The starting design is a 118-residue nanobody that rests all three of its CDR loops against a polymerase beta nucleotidyltransferase domain-containing protein from Bacillota.

Target: MTTQEYLMARKSKDWKFNRVVSNNAFKNVNRIHPLKQKMVAQIVDQAKKDQAVRRIIIFGSSTRYDCDITSDLDICIDWNQDCYDKEGVLKPFTKNMRQTISSVTKGNADVVDYAYLDGTVLKDSVEKGVLVYEHNI

Starting binder: ELQLVESGGGLVQAGGSLTVSCAASGRKFYNYNLGWSRQAPGKERELVAVIVINGRTKYADTVKGRFTISRDNAKNTLYLQMNSLKPEDTAMYYCAAGQWTFWEFDYWGQGTQVTVSG

Predicted starting complex, target first:
Amino acid sequence: MTTQEYLMARKSKDWKFNRVVSNNAFKNVNRIHPLKQKMVAQIVDQAKKDQAVRRIIIFGSSTRYDCDITSDLDICIDWNQDCYDKEGVLKPFTKNMRQTISSVTKGNADVVDYAYLDGTVLKDSVEKGVLVYEHNI
Amino acid sequence: ELQLVESGGGLVQAGGSLTVSCAASGRKFYNYNLGWSRQAPGKERELVAVIVINGRTKYADTVKGRFTISRDNAKNTLYLQMNSLKPEDTAMYYCAAGQWTFWEFDYWGQGTQVTVSG
């Protein structure tokens, strides 16, 4: 990618990567940097298995050209409401998703709970992010 | 990685006040839910207070109304203001941080001792 192509891509949220691991790997795979596509695919596969997650949104550098091998995965999880107990704590059955994220990113994930975004500086970044999984009824 | 270092502990008279602080270094502090836990000799560690990334707080019943948790994201610092201190508040106070829920923490400090006499 040329410098001019990069600058034009930064102006458009519709910018897409030419390389994908598979067109069917996950929703909007061509909007995730190729360095991160495999780990996101593994996370989406776990979400399909346990069905604890309503949506997954990838944001930050993983959706931009300036992503490199040292970049963290910025990931927002929108948990189903029944994943929380009366105290607002995630129930034990969410452990597999949490362990998968930690394993595939080797601990280099920045995880944000969608339920706590209001009033934070992160809200705008997540709203500009890429939806990669949504549980449809 | 997030590194957490507590400070501000010490000896205080019953009825007095003390502020403990937690300095964070490393990754983006504002992405973490934060909390204070304490452990008295011979007792299990107990959660004292938490503050979520959106500013929501929760307190243990034993400290509600006396303790105030706050965060300064610009300074990467967490605070616990402790008022009306009792001998029962004597403990090692630990700073903690996590990203999953406001009850679960992945990173812990080494602790600062608070001793309440009288």

Numbering runs sequentially along each chain, not by an antibody scheme. CDR1 meets the target at Asp72, Val121 and Leu122, and CDR2 gathers around target Tyr116. CDR3 follows the target's loop from Gly88 to Leu90 and reaches a neighboring helix and strands. All structures and effects on binding here are computed estimates, not measurements. Each round alters the parent, the best design so far.

## Round 1: I53H

Is binding to the target worse or better with I53H?

Result: Predicted to be far worse. Binder Ile53 lies against target Tyr116 and Thr120, and with histidine the binder cannot be placed reliably. A polar ring probably suits this spot less well than a branched hydrocarbon. The parent stays.

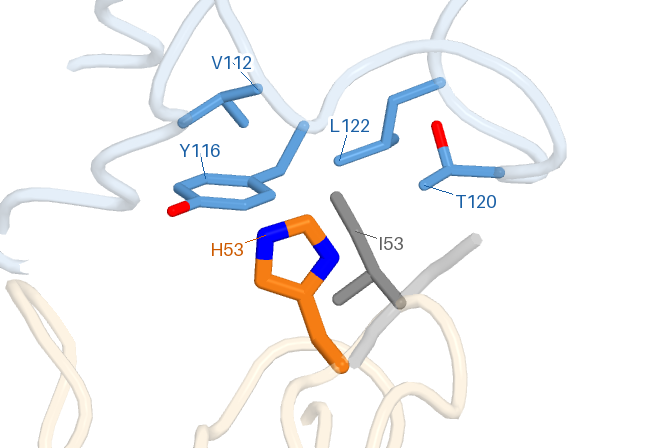
I53H, with the old side chain in gray, the new one in orange, and target Val112, Tyr116, Thr120 and Leu122 in blue. Only one of the repeated predictions is pictured each time, with dashes for its possible hydrogen bonds; the text counts only contacts that most of the models share.

## Round 2: Y30R

Is Y30R worth synthesizing if the goal is tighter binding?

Result: No, it is expected to bind worse. Binder Tyr30 covers target Val121 and Leu122, whereas arginine only grazes Val121, suggesting lost hydrophobic packing. A new contact between binder Arg56 and target Tyr116 does not compensate, and Tyr30 remains.

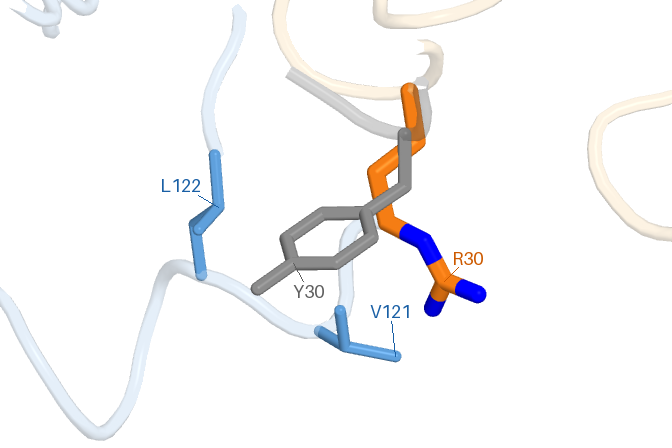
Y30R beside target Val121 and Leu122.

## Round 3: E104D

The budget covers only variants that improve binding. Does E104D qualify?

Result: It doesn't; predicted binding is about flat. The shorter aspartate keeps the salt bridge that binder Glu104 makes with target Arg98, and binder Asp106 joins in. Either acid seems adequate, and the parent is kept.

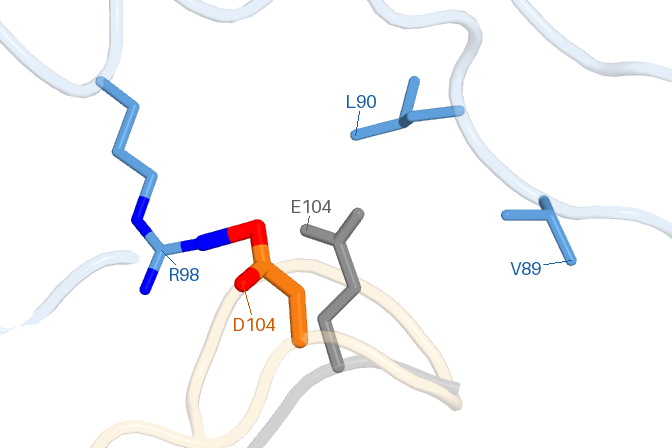
E104D with target Val89, Leu90 and Arg98.

## Round 4: N54S

How does N54S look for binding?

Result: Poor; modelled binding deteriorates sharply. Binder Asn54 rests on target Tyr116, while the serine variant has no dependable binding position. Serine may be too short to replace the amide against the ring. Asn54 stays.

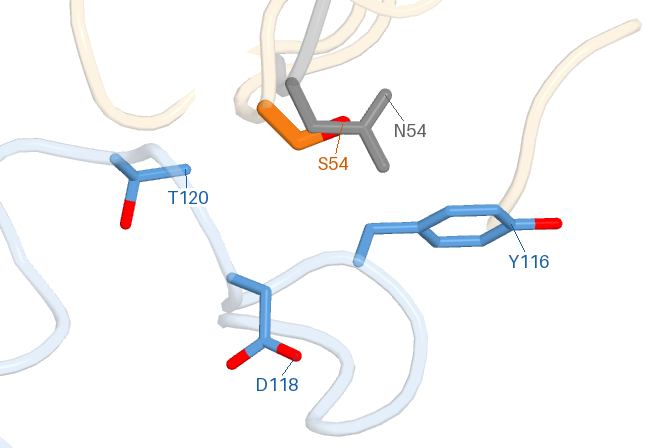
N54S near target Tyr116, Asp118 and Thr120.

## Round 5: N54I/E104Y

Does N54I/E104Y make binding worse or better?

Result: Far worse in the prediction, so neither is kept. The pair removes the amide beside target Tyr116 and the charge paired with target Arg98. The resulting complex is uncertain, and either substitution could be responsible.

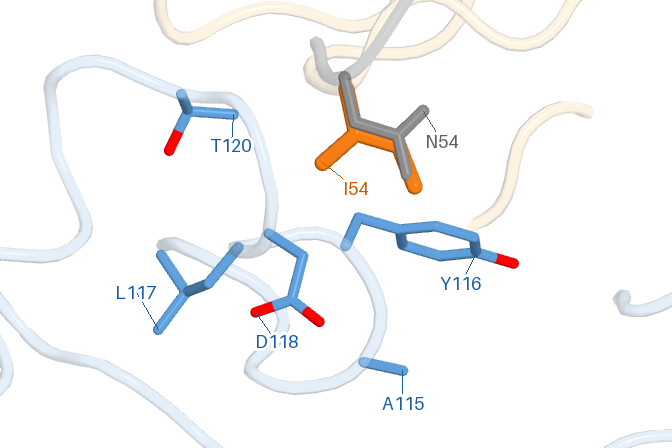
N54I overlaid on the parent's pose, with target Tyr116, Asp118 and Thr120.

## Round 6: Y30L/Q99I

For tighter binding, is Y30L/Q99I worth making?

Result: No, computed binding is weaker. In the parent, Tyr30 touches target Val121 and Leu122, and Gln99 lies along target Asp110 and Val111. The variant's contacts are too uncertain to explain the loss, and both substitutions are dropped.

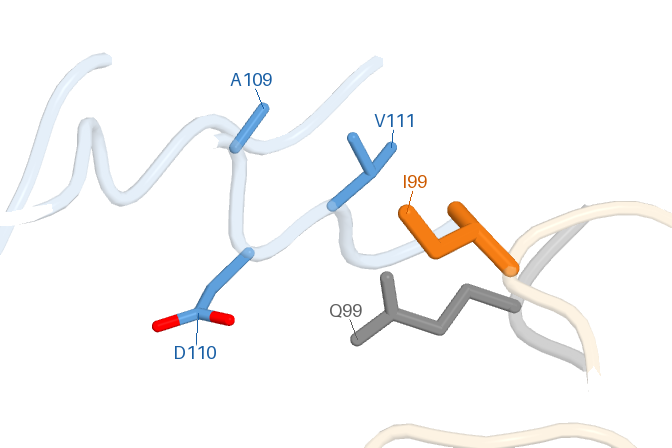
Q99I beside target Ala109, Asp110 and Val111.

## Round 7: I53D/T101K

Does I53D/T101K qualify for a budget reserved for improvements?

Result: It doesn't; predicted binding falls steeply, and no trustworthy arrangement emerges. Charges replace binder Ile53, against target Tyr116 and Thr120, and binder Thr101, against target Leu90. Burying either charge could be costly, but their effects cannot be separated. The parent stands.

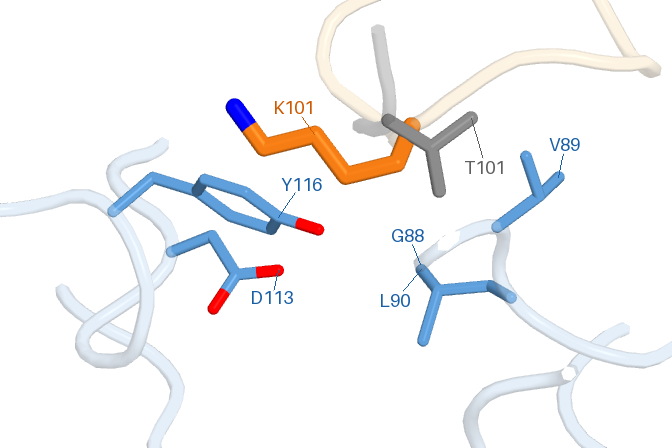
T101K with target Val89, Leu90, Asp113 and Tyr116.

## Round 8: N54D/K58Y

What is the outlook for N54D/K58Y?

Result: Poor; expected binding is much weaker. Aspartate puts a charge where binder Asn54 meets target Tyr116, and tyrosine cannot reproduce the salt bridge from binder Lys58 to target Glu87. Both may hurt, though the variant's placement is unresolved. Neither goes forward.

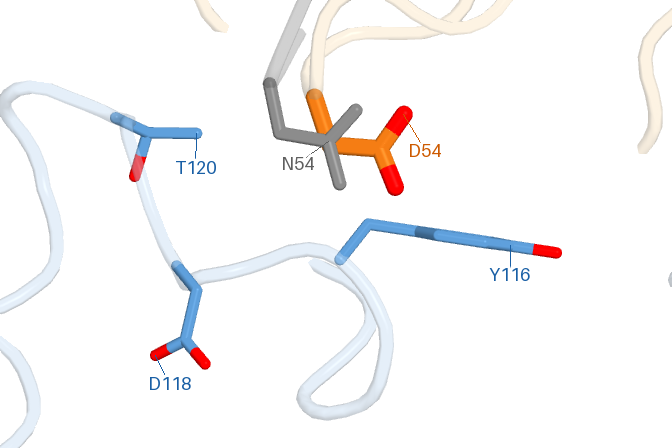
N54D near target Tyr116, Asp118 and Thr120.

## Round 9: N31Y

Is binding worse or better with N31Y?

Result: Predicted to be better. Binder Asn31 touches only target Leu122. Tyrosine keeps that contact, reaches target Phe59, Asp110 and Val112, and hydrogen-bonds to target Asp74. Its ring appears to fill space that asparagine leaves open. N31Y joins the parent.

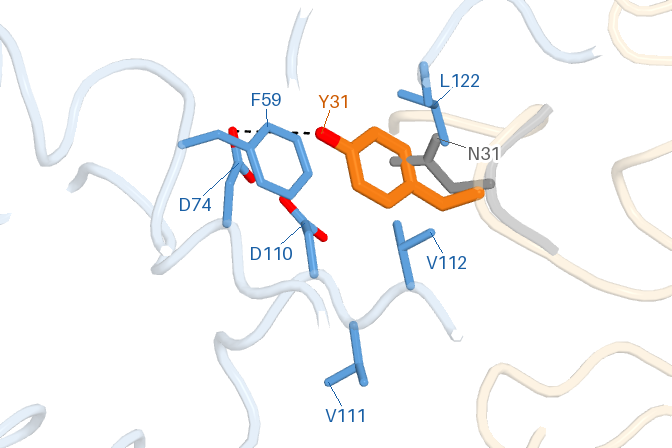
N31Y among target Phe59, Asp74, Asp110, Val112 and Leu122.

## Round 10: I53T

Is I53T worth synthesizing for higher affinity?

Result: No, modelled affinity drops, so binder Ile53 stays. Threonine trades packing against target Tyr116 and Thr120 for a hydrogen bond to the Tyr116 backbone. Binder Thr101 and Phe102 lose target Val89 and Tyr116, respectively, while binder Trp100 gains target Ile77 and binder Asp106 pairs with target Arg98. The lost packing apparently outweighs the gains.

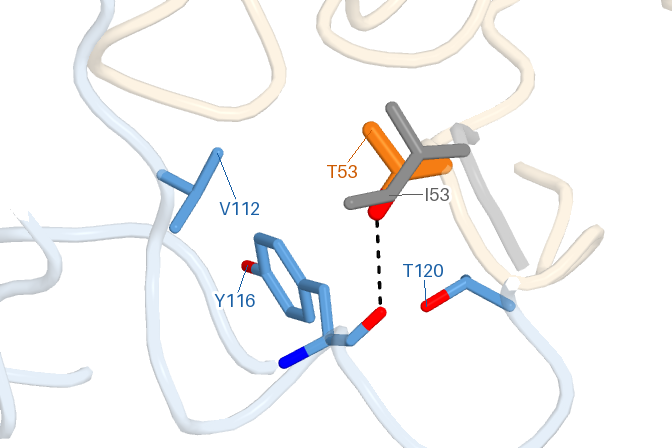
I53T with target Val112, Tyr116 and Thr120.

## Round 11: Y31G

If only improvements are funded, does Y31G qualify?

Result: It doesn't; computed binding falls a long way. Glycine removes the ring that meets target Phe59, Asp110, Val112 and Leu122, along with the hydroxyl bonded to target Asp74. It may also loosen the loop, and the binder's position becomes uncertain. Binder Tyr31 is retained.

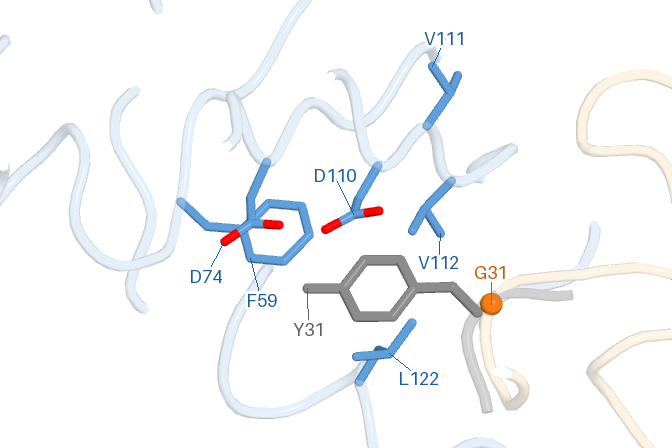
Y31G among target Phe59, Asp74, Asp110, Val112 and Leu122.

## Round 12: R56I

How does R56I look for binding?

Result: Unremarkable, with predicted binding about unchanged. Binder Arg56 only brushes target Tyr116, and isoleucine makes no lasting contact, which suggests a peripheral position. Binder Tyr31 loses its hydrogen bond to target Asp74 at no evident cost. The parent stays.

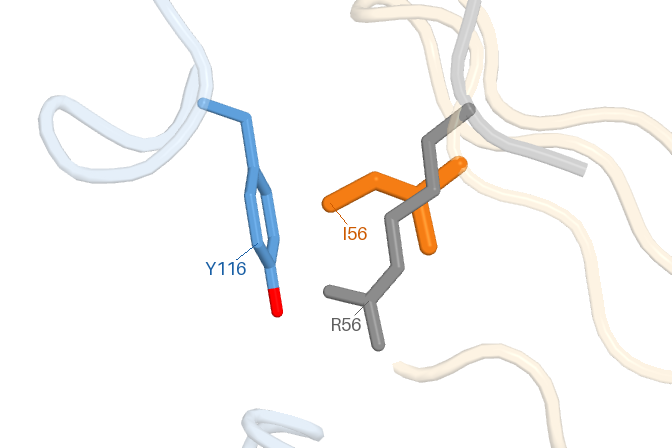
R56I near target Tyr116.

## Round 13: R27K

Does R27K weaken or strengthen binding?

Result: It is predicted to strengthen it, and is carried forward. Binder Arg27 forms salt bridges with target Asp72 and Asp110, whereas lysine hydrogen-bonds to the backbone of target Gly107. The contacts alone do not explain why this exchange helps.

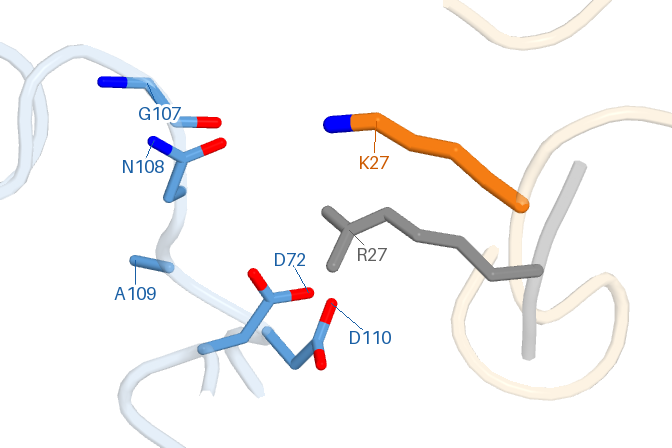
R27K with target Asp72, Gly107 and Asp110.

## Round 14: R56F/W103V

Is R56F/W103V worth making for tighter binding?

Result: Yes, likely so; modelled binding is far better, and this becomes the parent. Binder Phe56 has no stable contact where arginine skims target Tyr116. Binder Val103 touches target Val89 as tryptophan does, and binder Tyr31 loses target Val112. Valine may fit more easily, but the contacts do not account for the gain, and neither substitution can take sole credit.

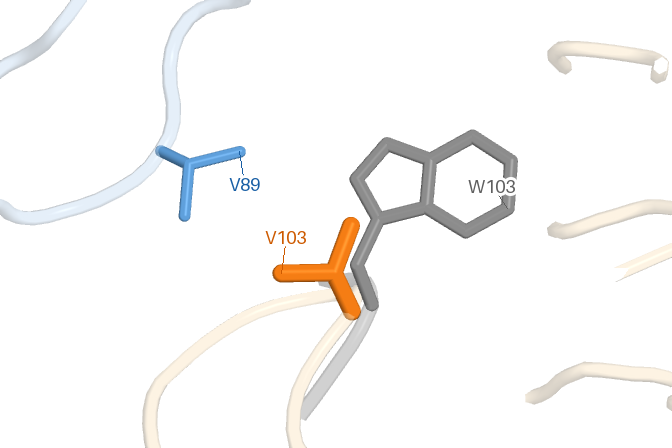
W103V beside target Val89.

## Round 15: F102L

With money only for stronger binders, does F102L qualify?

Result: It doesn't; expected binding drops sharply. Binder Phe102 spans target Gly88, Val89 and Tyr116, while leucine holds only Tyr116. Binder Gln99 also loses its hydrogen bond to the backbone of target Ala109, although binder Tyr31 regains target Val112. The broad ring seems necessary to bridge two target loops, and it is kept.

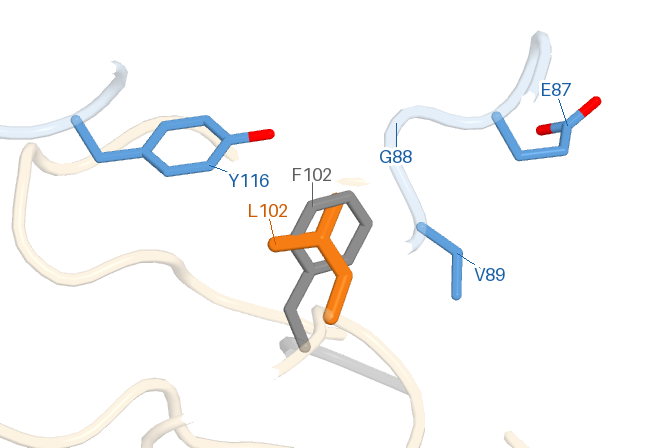
F102L with target Glu87, Gly88, Val89 and Tyr116.

## Round 16: Y30L

How does Y30L look on its own?

Result: Unremarkable; computed binding is about the same, so the parent keeps Tyr30. Leucine covers target Val121 and Leu122 as tyrosine does, so a hydrophobic side chain apparently suffices. This points to Q99I as the liability in round 6, though that parent differs.

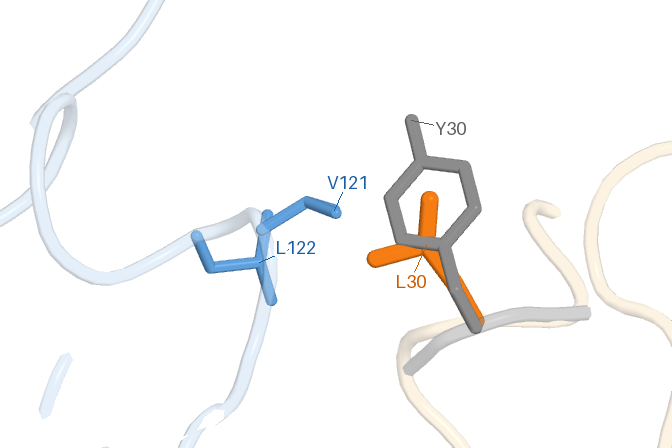
Y30L beside target Val121 and Leu122.

## What the target wants

The best design carries R27K/N31Y/R56F/W103V. Its interface is modelled with confidence, and it is predicted to bind far better than the start.

Final binder: ELQLVESGGGLVQAGGSLTVSCAASGKKFYYYNLGWSRQAPGKERELVAVIVINGFTKYADTVKGRFTISRDNAKNTLYLQMNSLKPEDTAMYYCAAGQWTFVEFDYWGQGTQVTVSG

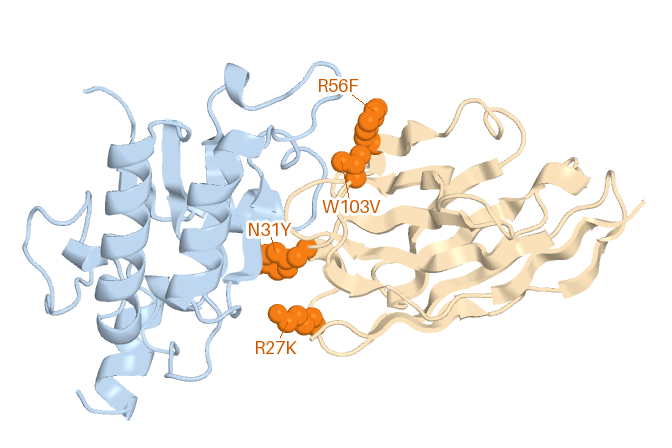
The final complex, with the target in pale blue, the binder in pale orange and the side chains of R27K/N31Y/R56F/W103V as orange spheres.

The predictions favor aromatic rings at binder positions 31 and 102, one reaching target Phe59 and Leu122, the other linking target Val89 and Tyr116. They also favor binder Ile53 and Asn54 against target Tyr116, tyrosine or leucine at binder position 30, lysine over arginine at 27, and Phe56 together with Val103.

Around these, either acid at binder position 104 pairs with target Arg98. Binder Trp100 nestles among target Trp79, Arg98, Ile101 and Val111, and binder Gln99 bonds to the target backbone. Binder Lys28 pairs with target Asp74 and Asp110, and binder Lys58 with target Glu87. None of these last four binder residues is varied alone, so their value is inferred.

The predictions argue against shrinking the rings at binder positions 31 and 102, placing polar side chains at 53 or arginine at 30, and shortening Asn54 to serine. On this surface, an added hydrogen bond or salt bridge seems a poor trade for close packing.